# Fitting a minibinder to a Uma2 family endonuclease

The surface covered by this 93-residue minibinder takes in a strand of the target, a short helix and neighbouring loops. The target is a Uma2 family endonuclease from Pseudomonadota, possibly one domain of it.

Target sequence: MEWSEVVDNPMFANLPFKIELTRFGKVLMSPASNEHGYIQSRLVTQFGKKENGIVITECSIQTAEGVKVADVAWLSDDFVKQHGFTTPYPKAPELCVEIMPPSNSMVEMNEKIQLYLATGAVEVWVVHGLDKIECHSKSGIIEQSNIFPNL

Starting binder: SEEEFQELLEKVLDIVTDLVDEFQDEYPDVELYFDIDPDDNSLELYYSDDDDGSNGFTVIIPFDPDDNEDQLYDVVKFVENFNEYIDAELRNQ

Structure prediction before any mutation:
Amino acid sequence: MEWSEVVDNPMFANLPFKIELTRFGKVLMSPASNEHGYIQSRLVTQFGKKENGIVITECSIQTAEGVKVADVAWLSDDFVKQHGFTTPYPKAPELCVEIMPPSNSMVEMNEKIQLYLATGAVEVWVVHGLDKIECHSKSGIIEQSNIFPNL
Amino acid sequence: SEEEFQELLEKVLDIVTDLVDEFQDEYPDVELYFDIDPDDNSLELYYSDDDDGSNGFTVIIPFDPDDNEDQLYDVVKFVENFNEYIDAELRNQ
């Protein structure tokens, strides 16, 4: 199954699931909690304070392991100029955010972090709660974001 | 707990089985089945409307093992919406 077939299919519309594609074209549907939605909305508010760039929720990105969807993404003006709103994006935005439920495996999350970085992301955040944000770069975990240094 | 998760999983499976069986009774020529992988905590739903499966697709729905009842019932809602969508597509043929 291709991403365009997922996006255009009403069966997947308005579901309380995050939808991704595996590299084999299977549709992966992940349930999301109300806490996930709250954290997501708070991050969008904070990212929206930046004077440049844009914020996208549920940002679809073509990776080597299928179409992955960042819970929140921040895109520079240059990224938007080059890629518009192509769906899925052929390159990861500069900042990709994954909101992690308390029970998820860090092994699977670390794989997703490396996929975003390999696909062009500058920073990948893993958010365990608004008080616990891990910022990952190609250099490893960094203590302060270069994109949002005061968060 | 593990016991609470297994009880909830069994309840979801009973509901999903009934939904799939009801759909399969109405459309006996359609291939529709689901499977649970307890090691991966996921439900796999397969649909095909042809004999060779070339036009079929697979949906994977993972469970959160620490999940509450609401998240597993969202899986049930997906199966209901899936059945309604496929029913509408088959009636428009």
């Amino acid at each position: 199954m291709e991403w365009s077939e997922v996006v255009d299919n009403p069966m997947f519309a308005n579901l309380p699931f995050k939808i991704e594609l595996t590299r084999f074209g299977k549709v992966l549907m992940s349930p999301a909690s109300n806490e996930h939605g709250y954290i997501q909305s708070r991050l969008v508010t904070q990212f929206g304070k930046k004077e440049n760039g844009i914020v996208i929720t549920e940002c679809s990105i073509q990776t080597a392991e299928g179409v992955k969807v960042a819970d929140v993404a921040w895109l520079s003006d240059d990224f938007v100029k080059q890629h518009g709103f192509t769906t899925p994006y052929p390159k990861a935005p500069e900042l990709c955010v994954e909101i992690m439920p308390p029970s998820n495996s860090m092994v699977e999350m670390n794989e997703k972090i490396q996929l975003y970085l390999a696909t062009g992301a500058v920073e990948v955040w893993v958010v365990h709660g608004l008080d616990k944000i891990e910022c990952h770069s190609k250099s490893g975990i960094i203590e302060q974001s270069n994109i949002f240094p005061n968060l | 707990s593990e016991e609470e998760f297994q009880e909830l999983l069994e309840k979801v499976l009973d509901i999903v089985t009934d939904l799939v069986d009801e759909f399969q009774d109405e459309y006996p020529d359609v291939e529709l089945y689901f499977d649970i992988d307890p090691d991966d905590n996921s439900l796999e739903l397969y649909y095909s409307d042809d004999d060779d499966g070339s036009n079929g697709f697979t949906v994977i729905i993972p469970f959160d093992p620490d999940d509450n009842e609401d998240q597993l019932y969202d899986v049930v809602k997906f199966v209901e919406n899936f059945n309604e969508y496929i029913d509408a597509e088959l009636r428009n043929q």

All structures and outcomes here are computed, not measured. Each mutant is made from the best binder so far, called the parent, and compared with it.

## Mutant 1

Q: What happens with tyrosine in place of Thr58 and tryptophan in place of Pro62 in strand 3, plus methionine for Asp74 and leucine for Val75 in helix 2?

A: The mutant is less likely to bind, by the model, and is dropped. In the parent, Thr58 and Pro62 lie along the target's Lys26–Ser30 strand, Asp74 meets its Pro16 and Phe17, and Val75 grazes Phe17. Added bulk may crowd these sites, but no reliable pose emerges and no single substitution can be blamed.

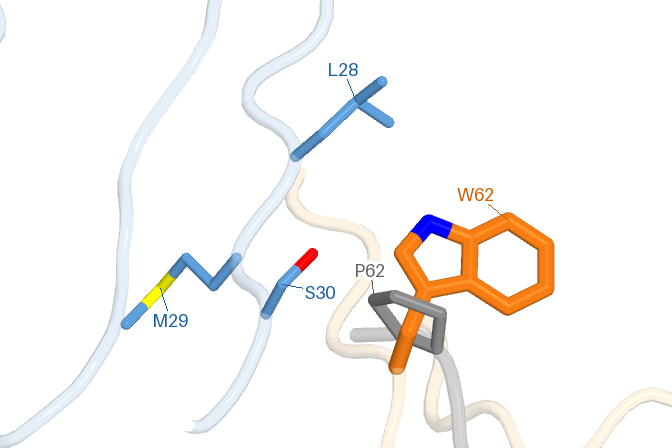
Tryptophan in place of Pro62 near target Leu28, Met29 and Ser30, with the old side chain gray, the new one orange and target residues blue. Only one of the repeated predictions is pictured each time, with dashes for its possible hydrogen bonds; the description keeps to bonds found in a majority of the models.

## Mutant 2

Q: What about phenylalanine in place of loop residue Asp66, with aspartate in place of Lys77 in helix 2?

A: The modelled interface improves, and this becomes the parent. Asp66 only brushes target Ser103, whereas phenylalanine rests on target Pro31, a natural partner for an aromatic ring. Position 77 has no lasting contact either way, though the substitutions are not tested apart.

Nearby, binder Pro65 gains target Pro31, and binder Gln71 trades Pro31 for a hydrogen bond to the target's Ala32 backbone. Binder Ile61 and Pro62 lose target Phe17 and Met29, respectively.

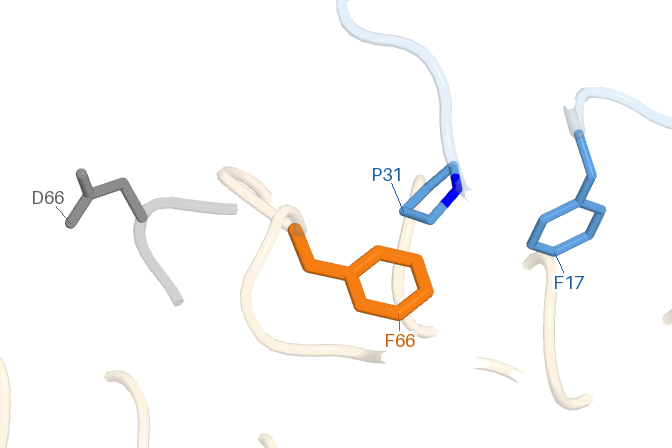
Phenylalanine in place of Asp66 near target Phe17 and Pro31, with the old binder laid onto the new pose.

## Mutant 3

Q: How does methionine in place of Phe82 fare in helix 2?

A: It is predicted to strengthen binding and is carried forward. Both side chains pack against target Met11, so the contacts do not explain the gain. Flexible methionine may settle there more easily than a rigid ring.

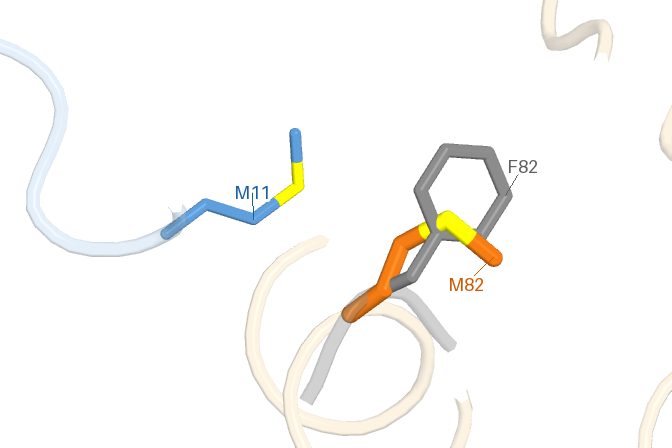
Methionine in place of Phe82 beside target Met11.

## Mutant 4

Q: What follows from leucine in place of Ile61 in strand 3 and threonine in place of loop residue Asp67?

A: The mutant is predicted to bind far more weakly and is discarded. In the parent, Ile61 touches target Met29 and Asp67 skims target Pro102; the mutant cannot be placed with confidence. Leucine is as nonpolar as isoleucine but branches differently, which might matter, although position 67 could also contribute.

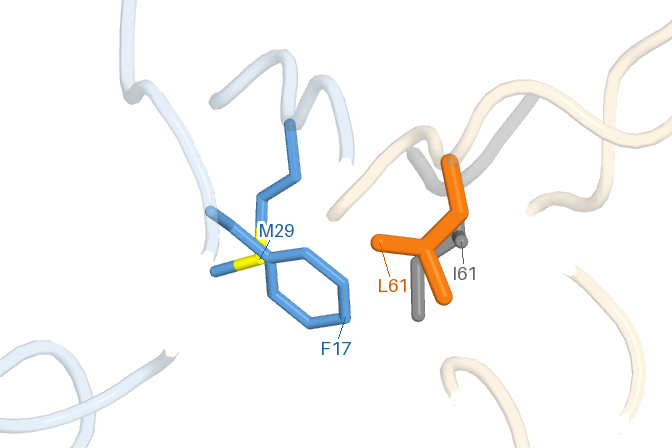
Leucine in place of Ile61 near target Phe17 and Met29.

## Mutant 5

Q: And threonine in place of Ile61 on its own?

A: It is far inferior by the score, so the parent stands. No dependable pose shows what becomes of the contact with target Met29. Threonine keeps isoleucine's strand-friendly branching but is smaller and polar, suggesting that branching alone is not enough.

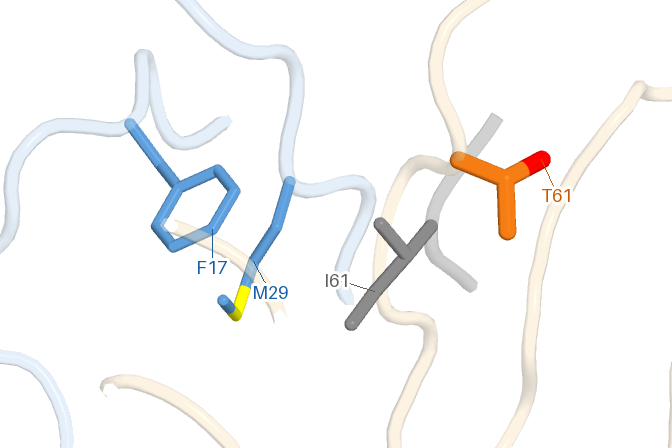
Threonine in place of Ile61 near target Phe17 and Met29, laid onto the parent's pose.

## Mutant 6

Q: What is the effect of valine in place of Thr58 in strand 3, with leucine in place of Phe78 in helix 2?

A: The modelled interface deteriorates, and neither is kept. Valine preserves the packing on target Lys26 and the backbone bond to target Val27. Leucine still reaches target Phe12, Leu15 and Met29 but misses Met11, so it may underfill this hydrophobic patch. Binder Asn81 picks up Met11, while binder Ile61 loses Met29.

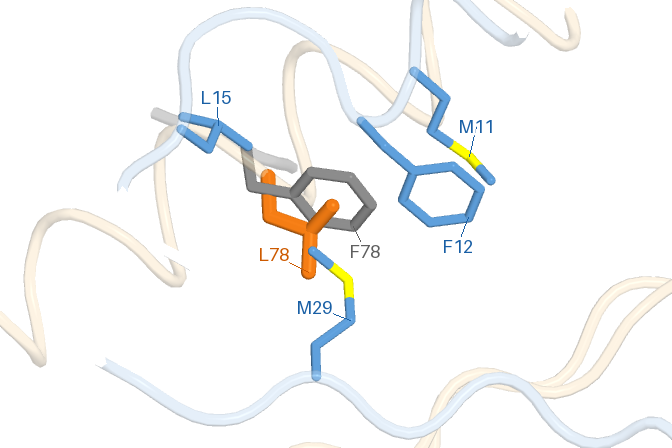
Leucine in place of Phe78 among target Met11, Phe12, Leu15 and Met29.

## Mutant 7

Q: How about isoleucine in place of Phe57 in strand 3 and tyrosine in place of Asp74 in helix 2?

A: The pair is predicted to weaken binding greatly and is set aside. Position 57 still meets target Met1 and Met11, and position 74 target Pro16 and Phe17. Binder Ile61 loses target Met29 and binder Tyr85 loses target Asn9, hinting at a shifted fit without really explaining so large a drop.

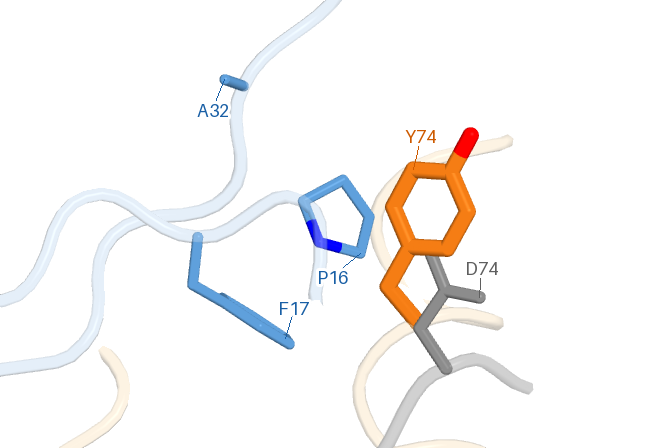
Tyrosine in place of Asp74 near target Pro16, Phe17 and Ala32.

## Mutant 8

Q: What does methionine in place of Val59 do in strand 3?

A: Binding becomes far less likely, by the model, so valine stays. It nestles against target Phe12 and Met29, whereas the mutant has no trustworthy pose. A longer side chain may simply not fit between the partners.

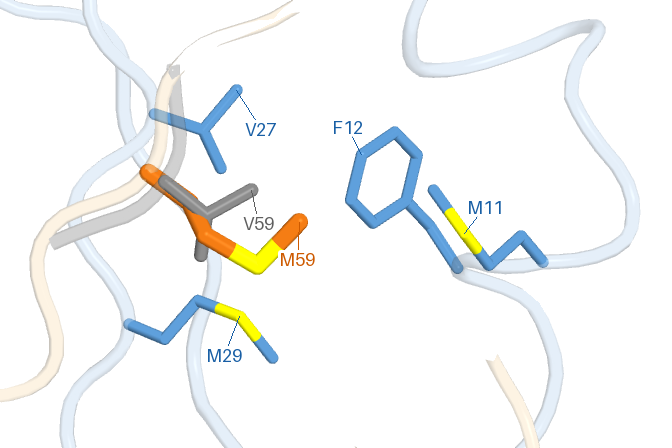
Methionine in place of Val59 near target Met11, Phe12, Val27 and Met29.

## Mutant 9

Q: What comes of lysine in place of loop residue Pro65, with alanine in place of Asn83 in helix 2?

A: Predicted binding is about the same, and the parent is retained. Lysine keeps proline's contact with target Pro31 and adds a salt bridge to target Glu108; position 83 has no steady partner before or after. An exposed salt bridge competes with water and may be worth little.

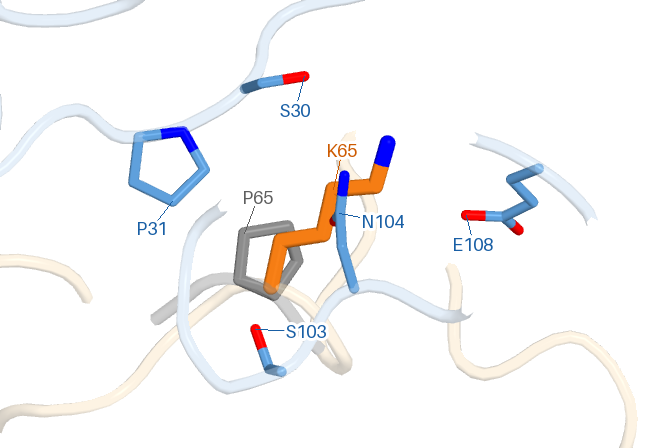
Lysine in place of Pro65 near target Ser30, Pro31, Ser103, Asn104 and Glu108.

## Mutant 10

Q: How does strand 3 respond to asparagine in place of Ile61?

A: The mutant is predicted to bind much more weakly and is dropped. A polar amide replaces the hydrocarbon beside target Met29, and the pose becomes uncertain. Together with the leucine and threonine mutants, this suggests that both isoleucine's shape and its nonpolar character matter.

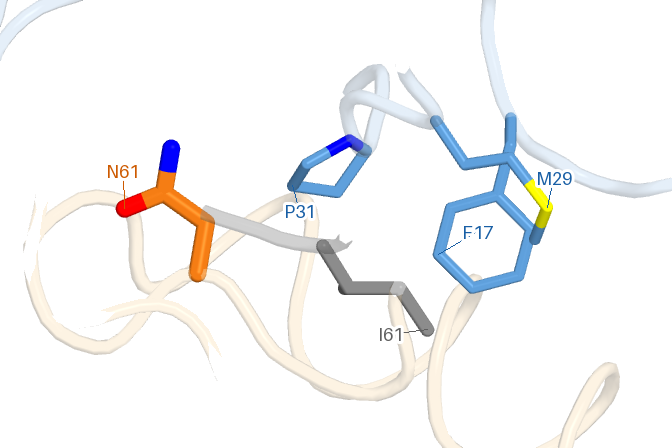
Asparagine in place of Ile61 near target Phe17, Met29 and Pro31, laid onto the parent's pose.

## Mutant 11

Q: What happens with tyrosine in place of Phe57 in strand 3 and isoleucine in place of loop residue Phe66?

A: The two designs are about level by the score, so the parent stays. Tyrosine retains target Met1 and Met11, and isoleucine retains target Pro31, although binder Glu44 loses its salt bridge to target Lys26. Keeping a ring at 57 and a nonpolar group at 66 appears sufficient.

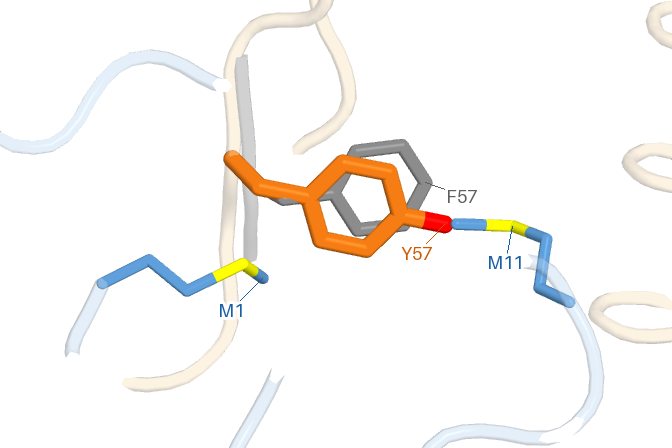
Tyrosine in place of Phe57 beside target Met1 and Met11.

## Mutant 12

Q: And leucine in place of Phe57, with phenylalanine in place of Val75 in helix 2?

A: The modelled interface deteriorates sharply, and both are discarded. Leucine adds target Phe12 to Met1 and Met11, while position 75 still only grazes target Phe17. Binder Phe66 loses target Pro31, and binder Tyr85 loses target Asn9. As in mutant 7, removing the ring at 57 may be costly, but a second substitution clouds both cases.

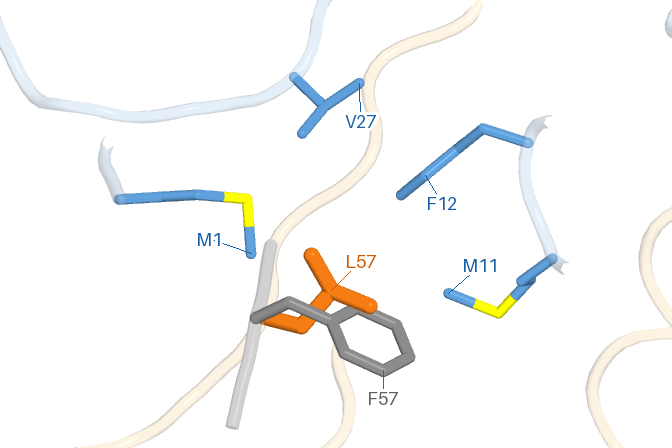
Leucine in place of Phe57 near target Met1, Met11, Phe12 and Val27.

## Mutant 13

Q: What about aspartate in place of Ile60 and arginine in place of Pro62 in strand 3, plus tyrosine for Phe78 and phenylalanine for Tyr85 in helix 2?

A: This mutant is far less likely to bind, by the model, and is not kept. Aspartate keeps isoleucine's contacts and adds a salt bridge to target Lys26. Arginine gives up proline's packing on target Leu28 and Ser30 for hydrogen bonds to the Met29 backbone and Asn104, and a salt bridge to Glu108.

Meanwhile, binder Tyr78 loses target Met11 and Phe12, Phe85 loses target Asn9, and Phe66 loses target Pro31. The polar gains apparently cannot repay the lost packing.

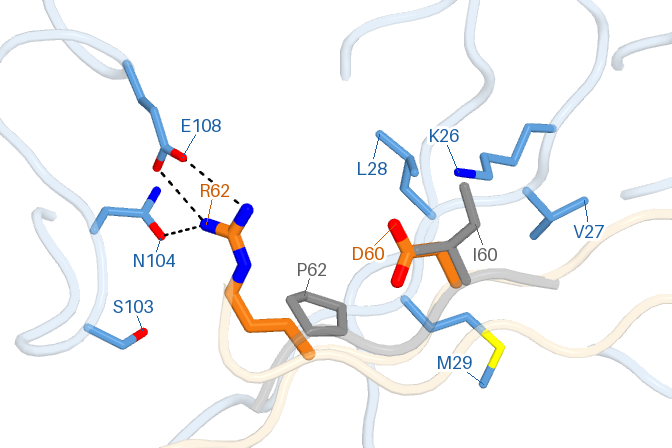
Aspartate in place of Ile60 and arginine in place of Pro62 near target Lys26–Met29, Ser103, Asn104 and Glu108.

## Mutant 14

Q: What results from valine in place of Ile60 in strand 3, tyrosine for Asp64 and lysine for Pro65 in the loop, and lysine for Asn81 in helix 2?

A: The mutant is predicted to bind more tightly and becomes the parent. Valine keeps the packing on target Lys26 and Leu28 and the backbone bonds to Val27 and Met29. Tyr64 swaps a backbone bond with target Ser103 for a hydrogen bond to target Glu108. Lys65 stays on target Pro31, bonds to Ser103 through backbone and forms a salt bridge with Glu108.

Unlike Asn81, which has no steady partner, the longer Lys81 packs on target Met11 and hydrogen-bonds to the backbone of Pro10 and Ala13. Binder Ile61 loses target Met29. Lys65 brought no gain in mutant 9, so the benefit may come from the other substitutions or the combination.

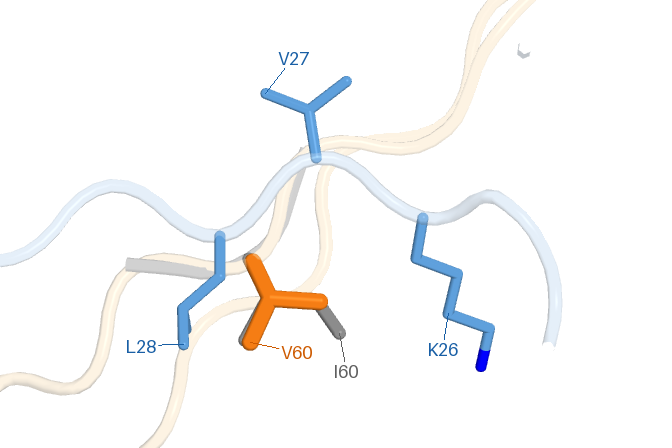
Valine in place of Ile60 beside target Lys26, Val27 and Leu28.

## Mutant 15

Q: What does glycine in place of the binder's loop residue Asp29 do?

A: The modelled interface is essentially unchanged, and the parent remains. Neither residue makes lasting contact with the target, which probably explains the indifference.

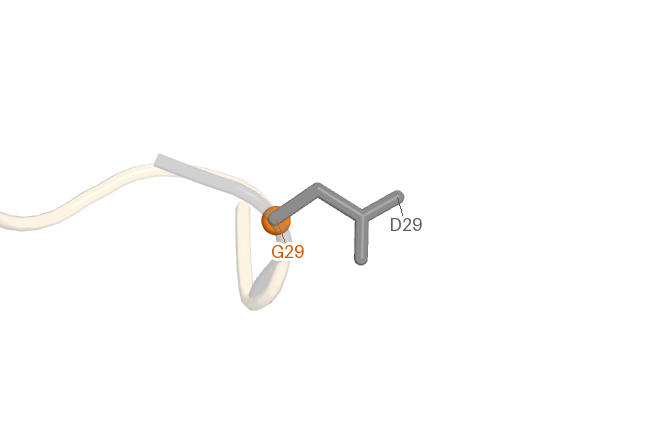
Glycine in place of Asp29, with no target residue close enough to draw.

## Mutant 16

Q: How do alanine in place of Glu3 and serine in place of Thr17 fare in the binder's helix 1?

A: Predicted binding hardly differs, so neither is adopted. Both positions lack steady target contacts before and after, leaving the smaller side chains little to affect.

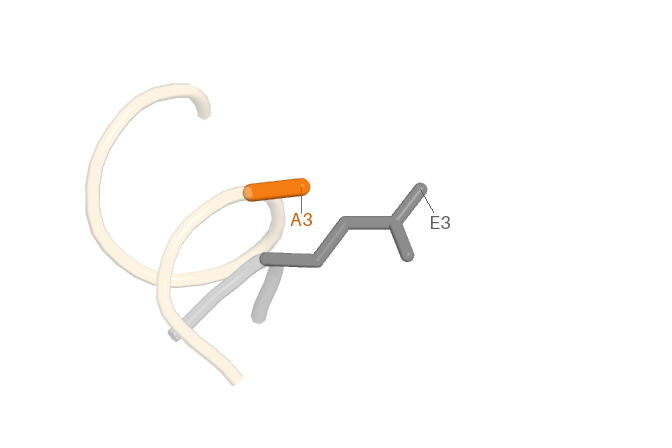
Alanine in place of Glu3, with no target residue near enough to show.

## Mutant 17

Q: What follows from leucine in place of loop residue Phe66, plus tryptophan for Phe78, tyrosine for Met82 and glutamine for Tyr85 in helix 2?

A: The mutant is far inferior by the score and is dropped. Leu66 keeps target Pro31 but loses Phe17. Trp78 loses target Met11, which Tyr82 still touches, and Gln85 keeps Met11 but loses target Asn9 and Pro10. Larger rings may crowd the patch while the smaller residues cover less, though their effects cannot be separated.

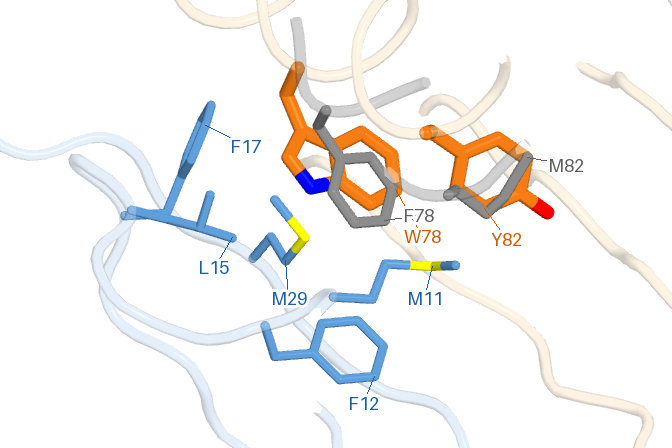
Tryptophan in place of Phe78 and tyrosine in place of Met82 near target Met11, Phe12, Leu15, Phe17 and Met29.

## The best design

Mutant 14 is the best overall, far superior to the start by the score and with a confidently predicted interface. It carries Val60, Tyr64, Lys65, Phe66, Asp77, Lys81 and Met82.

Final binder: SEEEFQELLEKVLDIVTDLVDEFQDEYPDVELYFDIDPDDNSLELYYSDDDDGSNGFTVVIPFYKFDNEDQLYDVVDFVEKMNEYIDAELRNQ

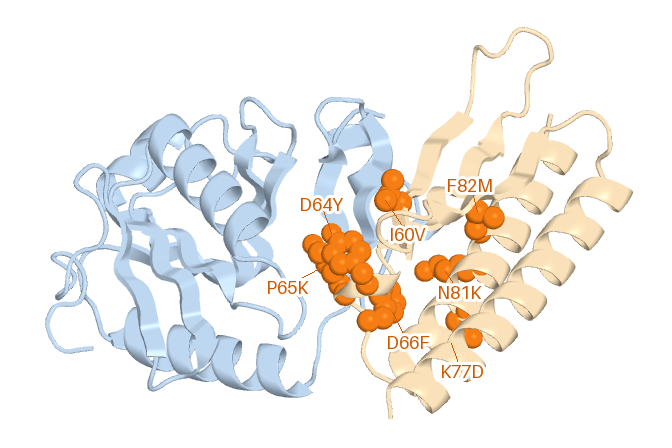
The final complex, with the target pale blue, the binder pale orange and side chains that differ from the start as orange spheres.

## What this target wants

The predictions favor a binder strand whose backbone pairs with target Val27 and Met29 through positions 58 and 60. Binder Val59 should stay compact and nonpolar. Binder Ile61 is best left alone, even though it has no steady target contact in the final model; it may support the binder's own fold.

They also favor hydrophobic cover over target Met11, Phe12, Leu15 and Met29, from an aromatic ring at binder position 57, phenylalanine at 78, methionine at 82 and tyrosine at 85. At the edges, the best design sets nonpolar Phe66 on target Pro31 and Phe17, Tyr64 and Lys65 against target Glu108, and Lys81 against the target's backbone.

By the model, the things to avoid are extra length at 59, polar residues at 61, and combinations that replace Phe78 or trade hydrophobic packing for salt bridges.